Substitutions in a nanobody designed against ribosomal protein eL20

The starting design was a 122-residue nanobody modelled against a strand edge and a neighbouring helix of eL20, a large ribosomal subunit protein from an unclassified Candidatus Bathyarchaeota archaeon. All structures and outcomes here were computed, and none was confirmed by experiment.

Target sequence: MESSGSPSPRGGELSEVKLYRIKGEIRKPQLLEPMRFEKEIPATRLRDALEKIYCDLGSRHRAKRFQIKILEVEEIERGENL

Starting nanobody: QVQLQESGGGSVQPGGSLTLSCAASGYSISDYNMGWFRQAPGKENEGVAAILFDGSLTTYADSVKGRFTISRDNAKDTVYLRMNSLKPEDTAIYYCASGHTTLLRRGKWSYWGQGTQVTVSS

Backbone model:
Amino acid sequence: MESSGSPSPRGGELSEVKLYRIKGEIRKPQLLEPMRFEKEIPATRLRDALEKIYCDLGSRHRAKRFQIKILEVEEIERGENL
Amino acid sequence: QVQLQESGGGSVQPGGSLTLSCAASGYSISDYNMGWFRQAPGKENEGVAAILFDGSLTTYADSVKGRFTISRDNAKDTVYLRMNSLKPEDTAIYYCASGHTTLLRRGKWSYWGQGTQVTVSS
């Protein structure tokens, strides 16, 4: 019984996908206090992780980019499933 | 190949100002967060300030808020620390760092410069 799952030996690796933990707040005039958020976003670049956050919050909370304040960004280790 | 080089350190009297520069070579800083750290003799390394890759977020240690300003010029691959109202306790070696964090913790940063001395004394 052989396990499958060897990664493909393709050449031309561009960038590996990393996991970014992004914390921030949504600040709207209607809110008595800012709405805090914390999300872990897979992306190849931090710039792309932030764009995903802006799109998600714009869709889910109708937040404009100027209403979203990023407070903290951290690249976290991929193998940390424990 | 990847190098960060600090400059602009020196001696100044209390209340004075200095601006530190950090020039990157061997890579573009346009996709990197940048930070400043400092270490005084006999003390722990301390995070001072950090700035997001596009400049849209800055963070500061409480001890320097209102006195220090971090900024960046991605076209020149350079980051700056403007230090006003300097105090003797700001005396330290200042290090530039780059990475993908905004945390003011040393272990989260990937590339480091060699440091520049700032001395504040009467």

Numbering runs sequentially along each chain and follows no antibody scheme. In CDR1, the S30 backbone hydrogen-bonded to target R47, and D31 formed a salt bridge with it. In CDR2, F53 lay against target helix residues L46, R47 and L50, and L57 against target strand residues I70 and L71. In CDR3, T101 and T102 hydrogen-bonded to the backbone of target V73, L103 rested on target E72 and E74, and K108 paired with that same E74.

Every substitution was made in the nanobody, and each mutant was compared with its parent, the best design up to that point.

The first mutant combined N to S at position 33 with H to N at position 100, and predicted affinity rose. Position 33 only grazed the target before and after. H100 had brushed several target residues, whereas N100 packed against target Y20 and hydrogen-bonded to target E75, including backbone to backbone. The small polar amide probably suited this strand better, although the substitutions were not separated. This mutant became the parent.

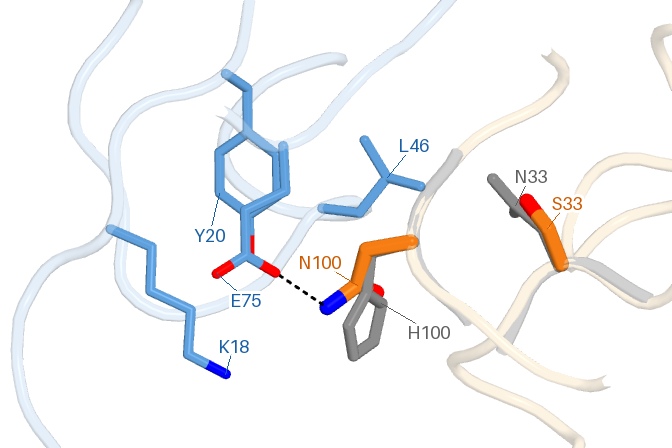
H to N at position 100 and N to S at position 33 near target Y20, L46 and E75, with old side chains gray (overlaid on the new pose), new ones orange and target residues blue. In every panel, a dashed line is a polar contact in that particular model; the text follows the consensus of the predictions, so the two can differ.

Changing D to K at position 31 and Y to W at position 111 was predicted to weaken binding greatly, and no reliable pose emerged. D31 had formed salt bridges with target R45 and R47, while Y111 in CDR3 had no consistent contact. A lysine facing those arginines would replace attraction with repulsion, a plausible cause, though the tryptophan may have contributed.

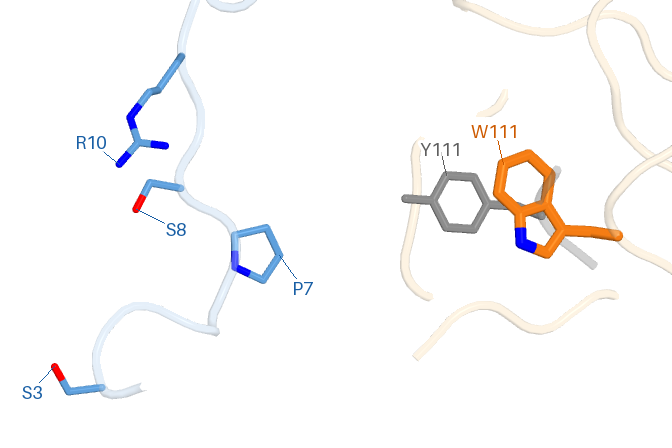
Y to W at position 111, with target S3, P7, S8 and R10.

With F to S at position 53 and N to H at position 100, predicted affinity fell steeply. The complex could not be modelled with confidence. Serine offered little to replace the ring that covered target L46 and L50, and restoring histidine probably gave up the hydrogen bonds to target E75.

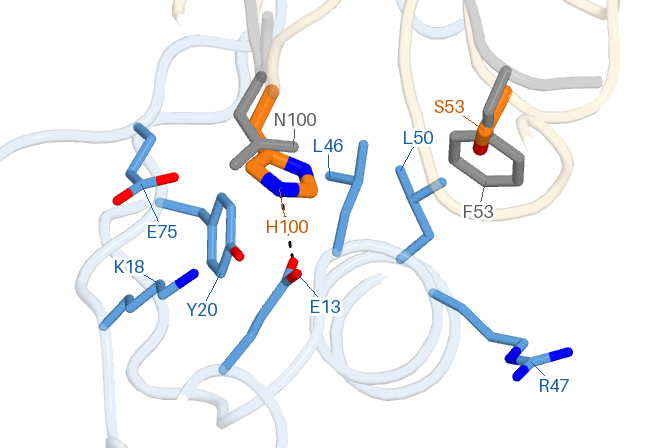
N to H at position 100 and F to S at position 53, with target Y20, L46, L50 and E75.

A mutant carrying F to K at position 53 and K to H at position 108 was far inferior by the score, again without a dependable pose. Lysine would bring a positive charge to the target's leucine patch, close to its R47. Histidine, being shorter and mostly neutral, would poorly reproduce the salt bridges from K108 to target E74 and E80. Either could have mattered.

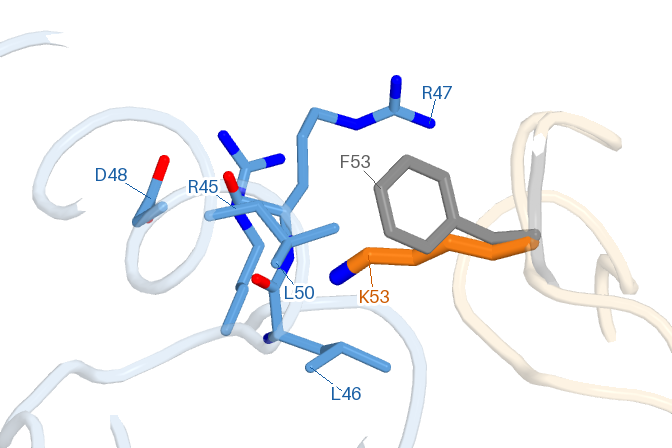
F to K at position 53, overlaid on the parent's pose, with target R45, L46, R47 and L50.

Three substitutions, S to T at position 30, L to I at position 52 and L to Q at position 57, together reduced predicted binding. The pose shifted. T30 kept the backbone hydrogen bond to target R47, and I52 packed on target L46 and L50, which L52 had only skimmed. Q57 still reached target I70 but lost L71, so a polar group on this hydrophobic stretch may have outweighed the added packing.

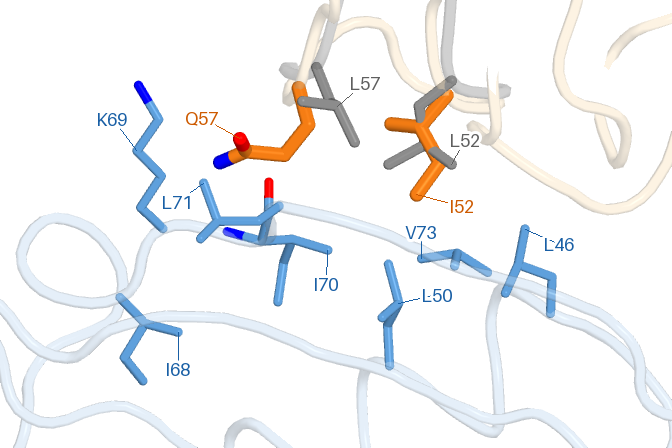
L to Q at position 57 and L to I at position 52, with target L46, L50, I70 and L71.

On its own, L to W at position 103 lowered predicted affinity sharply. Leucine had spanned target E72 and E74, whose side chains project from the same face of the strand. Tryptophan contacted only E72, and nanobody K108 also stopped packing against target E74. The bulky ring apparently fitted this space poorly.

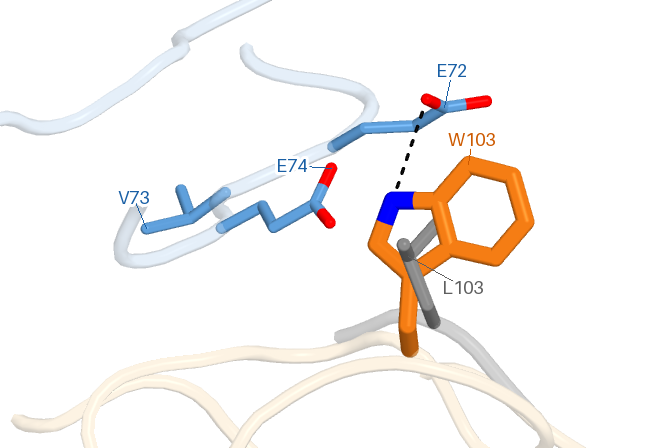
L to W at position 103, with target E72, V73 and E74.

The next mutant had F to L at position 53, S to T at position 56 and Y to P at position 111, and predicted binding was improved. In a shifted pose, L53 retained the contacts with target L46, R47 and L50, and the T56 backbone gained a hydrogen bond to target K69. P111 settled against target P7, as did nanobody Y27 and Y32, while framework V2 met target P9. K108 lost its packing on target E74. Engaging the target's proline-rich N-terminal loop may have helped, but no single substitution could be credited. All three were carried forward in the new parent.

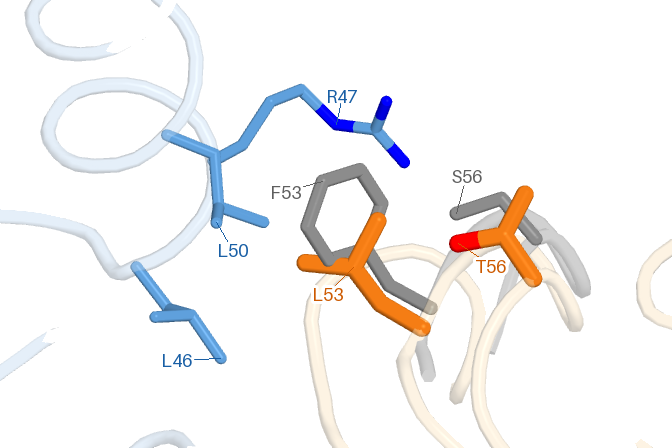
F to L at position 53 and S to T at position 56, with target L46, R47 and L50.

Predicted affinity fell a long way when L to M at position 52, N to Y at position 100 and T to D at position 101 were combined. No trustworthy pose was obtained. In the parent, L52 packed on target L50, I70 and V73, N100 bonded to target E75, and T101 bonded to the target V73 backbone. Tyrosine may have been too large, and aspartate may have been repelled by the target's nearby glutamates.

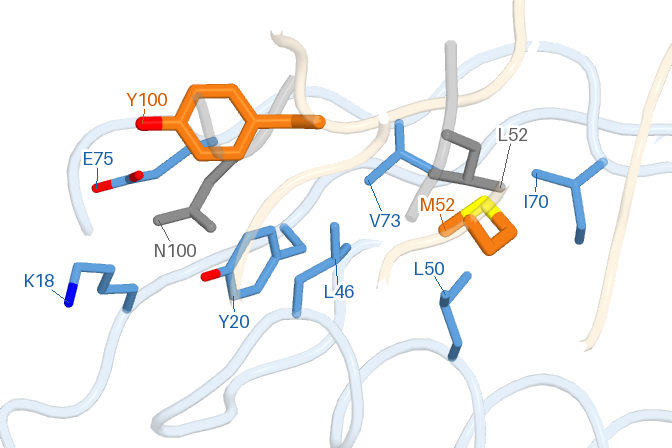
N to Y at position 100 and L to M at position 52, with target Y20, L50, V73 and E75.

Substituting S to R at position 33, L to I at position 53 and L to F at position 57 gave a mutant far inferior by the score. Its placement was uncertain, so new contacts could not explain the result. A long, charged arginine may have crowded target L46, which serine had scarcely reached, and both leucine replacements altered the shape of established hydrophobic contacts.

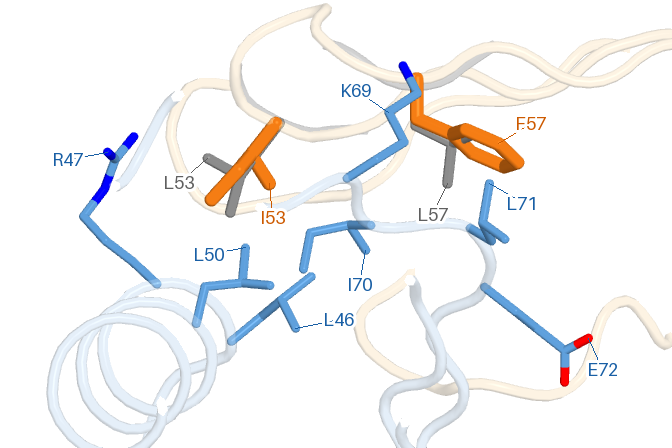
L to F at position 57 and L to I at position 53, overlaid on the parent's pose, with target L46, L50, I70 and L71.

Another mutant joined D to I at position 31 with two reversions, T to S at position 56 and P to Y at position 111. Predicted binding was greatly reduced. I31 made no lasting contact in place of the salt bridges to target R45 and R47. The pose moved, and the packing on target P7 and P9 disappeared. S56 kept the backbone bond to target K69 and K108 gained a salt bridge to target E80, but these apparently did not compensate.

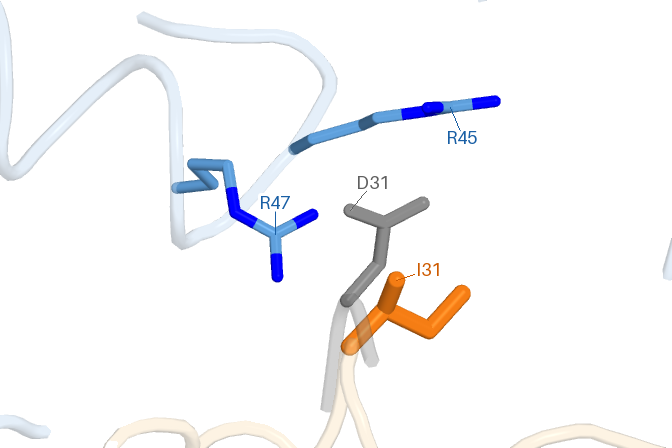
D to I at position 31, with target R45 and R47.

Pairing T to G at position 56 with T to Q at position 101 left predicted binding essentially unchanged. G56 preserved the backbone bond to target K69. Q101 exchanged the hydrogen bond to target V73 for packing on target E74, and nanobody R105 formed a salt bridge with that glutamate. L57 and K108 gained packing on target E72 and E75 respectively, while N100 lost its backbone pairing with target E75. The parent was retained.

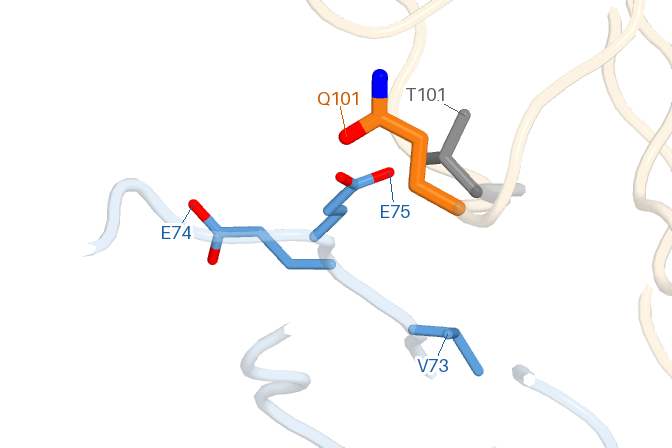
T to Q at position 101, with target V73, E74 and E75.

Made alone, T to Q at position 101 was predicted to strengthen binding. Q101 again packed on target E74, and N100 again lost its backbone pairing. R105 now packed on target E74, formed a salt bridge with it and hydrogen-bonded to the target E75 backbone, so the benefit may have come partly through this neighbour. Comparison with the previous mutant suggested that glycine at position 56 had cancelled the gain, perhaps by loosening CDR2. The single mutant became the parent.

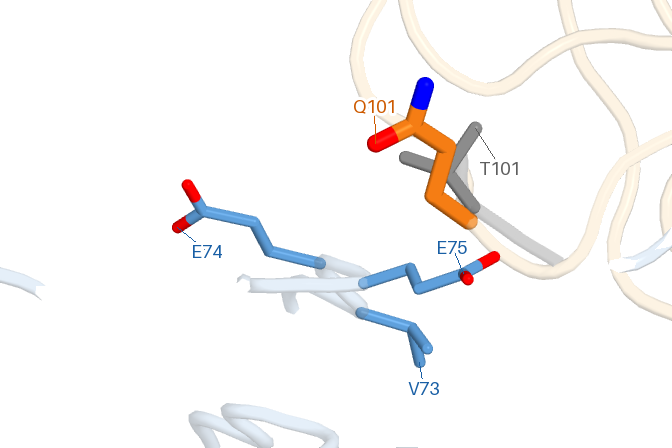
T to Q at position 101 as a single substitution, with target V73, E74 and E75.

Introducing L to F at position 57 and N to W at position 100 made predicted affinity fall markedly. F57 held target I70 and L71 but lost E72. W100 lay against target K18 and Y20, without the hydrogen bond to E75. As the pose shifted, L52 moved from target V73 to I70, T56 lost its bond to target K69, and R105 stopped packing on target E74. The larger rings seemed to displace contacts across the interface.

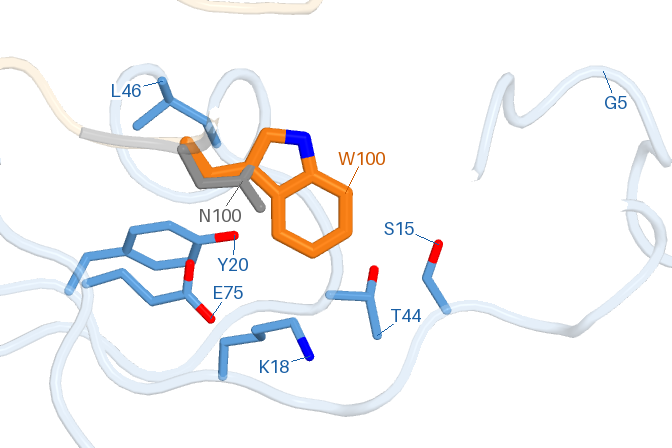
N to W at position 100, with target K18, Y20, L46 and E75.

The combination of L to F at position 53 and N to W at position 100 was inferior by the score. F53 touched the same helix residues as leucine. W100 packed widely, on target G12, L14, K18, Y20, L46 and E75, but again lacked the hydrogen bond. L52 traded target V73 for L46, and the T56 bond and R105 packing were lost once more. Broader contact evidently did not guarantee a better fit.

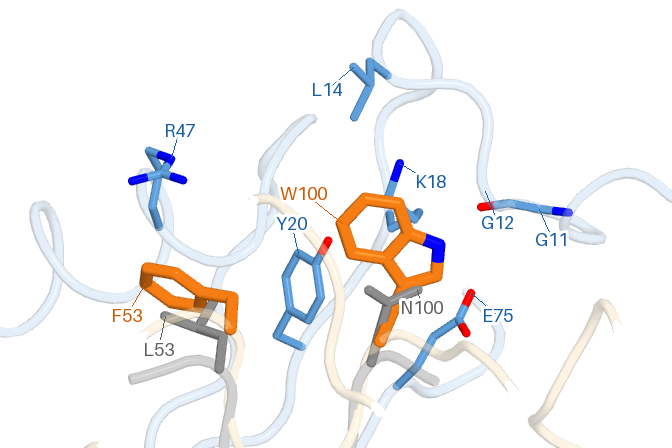
N to W at position 100 and L to F at position 53, with target L14, K18, Y20, R47 and E75.

Changing D to P at position 31 and L to A at position 103 reduced predicted binding. P31 merely brushed target L46 and formed no salt bridges. A103 kept target E74 and gained a backbone bond to V73, but no longer reached E72. In the shifted pose, Q101 bonded to the target E75 backbone, while S30, L53 and V2 lost their contacts with target R47, L50 and P9 respectively. The new hydrogen bonds apparently could not offset these losses.

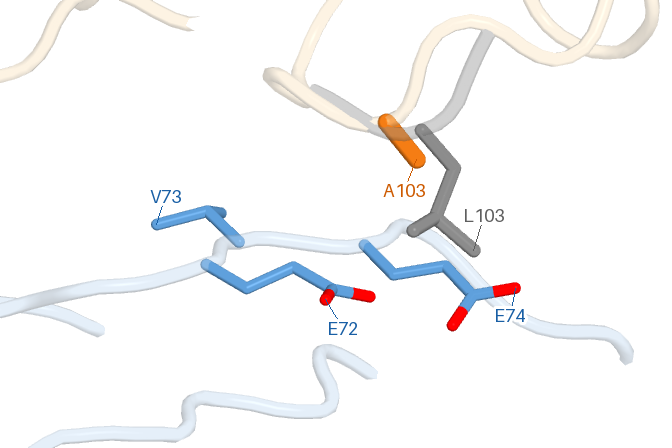
L to A at position 103, with target E72, V73 and E74.

By itself, L to T at position 53 was predicted to weaken binding. Threonine kept contact with target L46 but lost R47 and L50. It was probably too short and polar to cover this face of the helix.

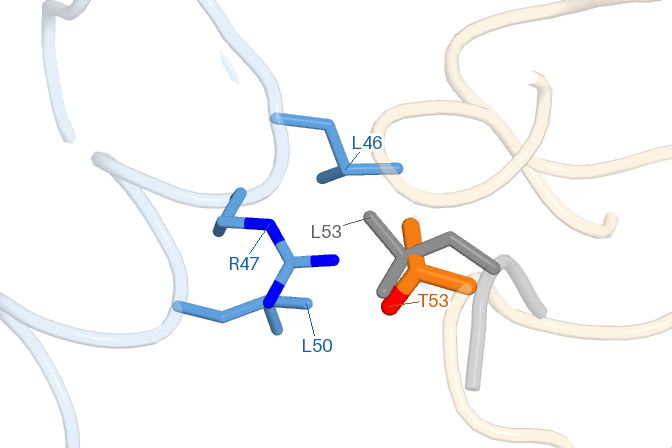
L to T at position 53, with target L46, R47 and L50.

The best design overall was the parent established by T to Q at position 101. It also carried S33, L53, T56, N100 and P111. Its interface was modelled with confidence, and its predicted binding was far better than that of the starting design.

Final nanobody: QVQLQESGGGSVQPGGSLTLSCAASGYSISDYSMGWFRQAPGKENEGVAAILLDGTLTTYADSVKGRFTISRDNAKDTVYLRMNSLKPEDTAIYYCASGNQTLLRRGKWSPWGQGTQVTVSS

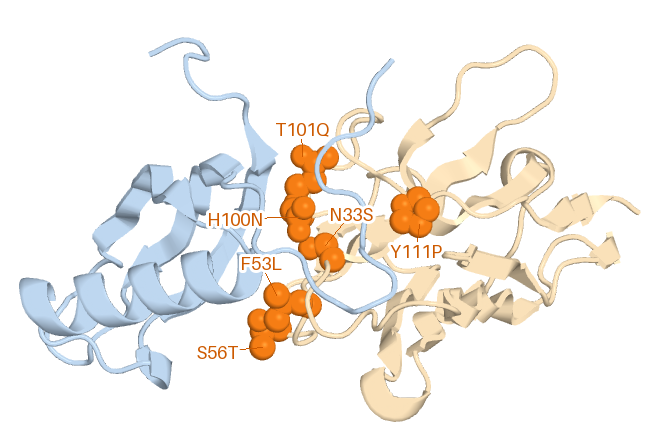
The final complex, with the target pale blue, the nanobody pale orange and side chains that differ from the start as orange spheres.

At the target helix, the predictions favored an acidic nanobody residue at position 31 facing target R45 and R47, and a sizeable hydrophobic one at position 53 covering target L46 and L50. Along the target strands, they favored leucines at positions 52, 57 and 103, threonine over glycine at 56, asparagine at 100 and glutamine at 101. Nanobody T102 bonded to the target V73 backbone, and R105 and K108 supplied positive charges for target E74 and E77. Proline at position 111 accompanied added packing on the target's N-terminal loop.

The clearest things to avoid, by these predictions, were tryptophan at position 103 and threonine at position 53, each tested alone. Losing the charge at 31, placing large aromatics at 100 and replacing the leucine at 57 also accompanied weaker predicted binding, but only in combination with other substitutions.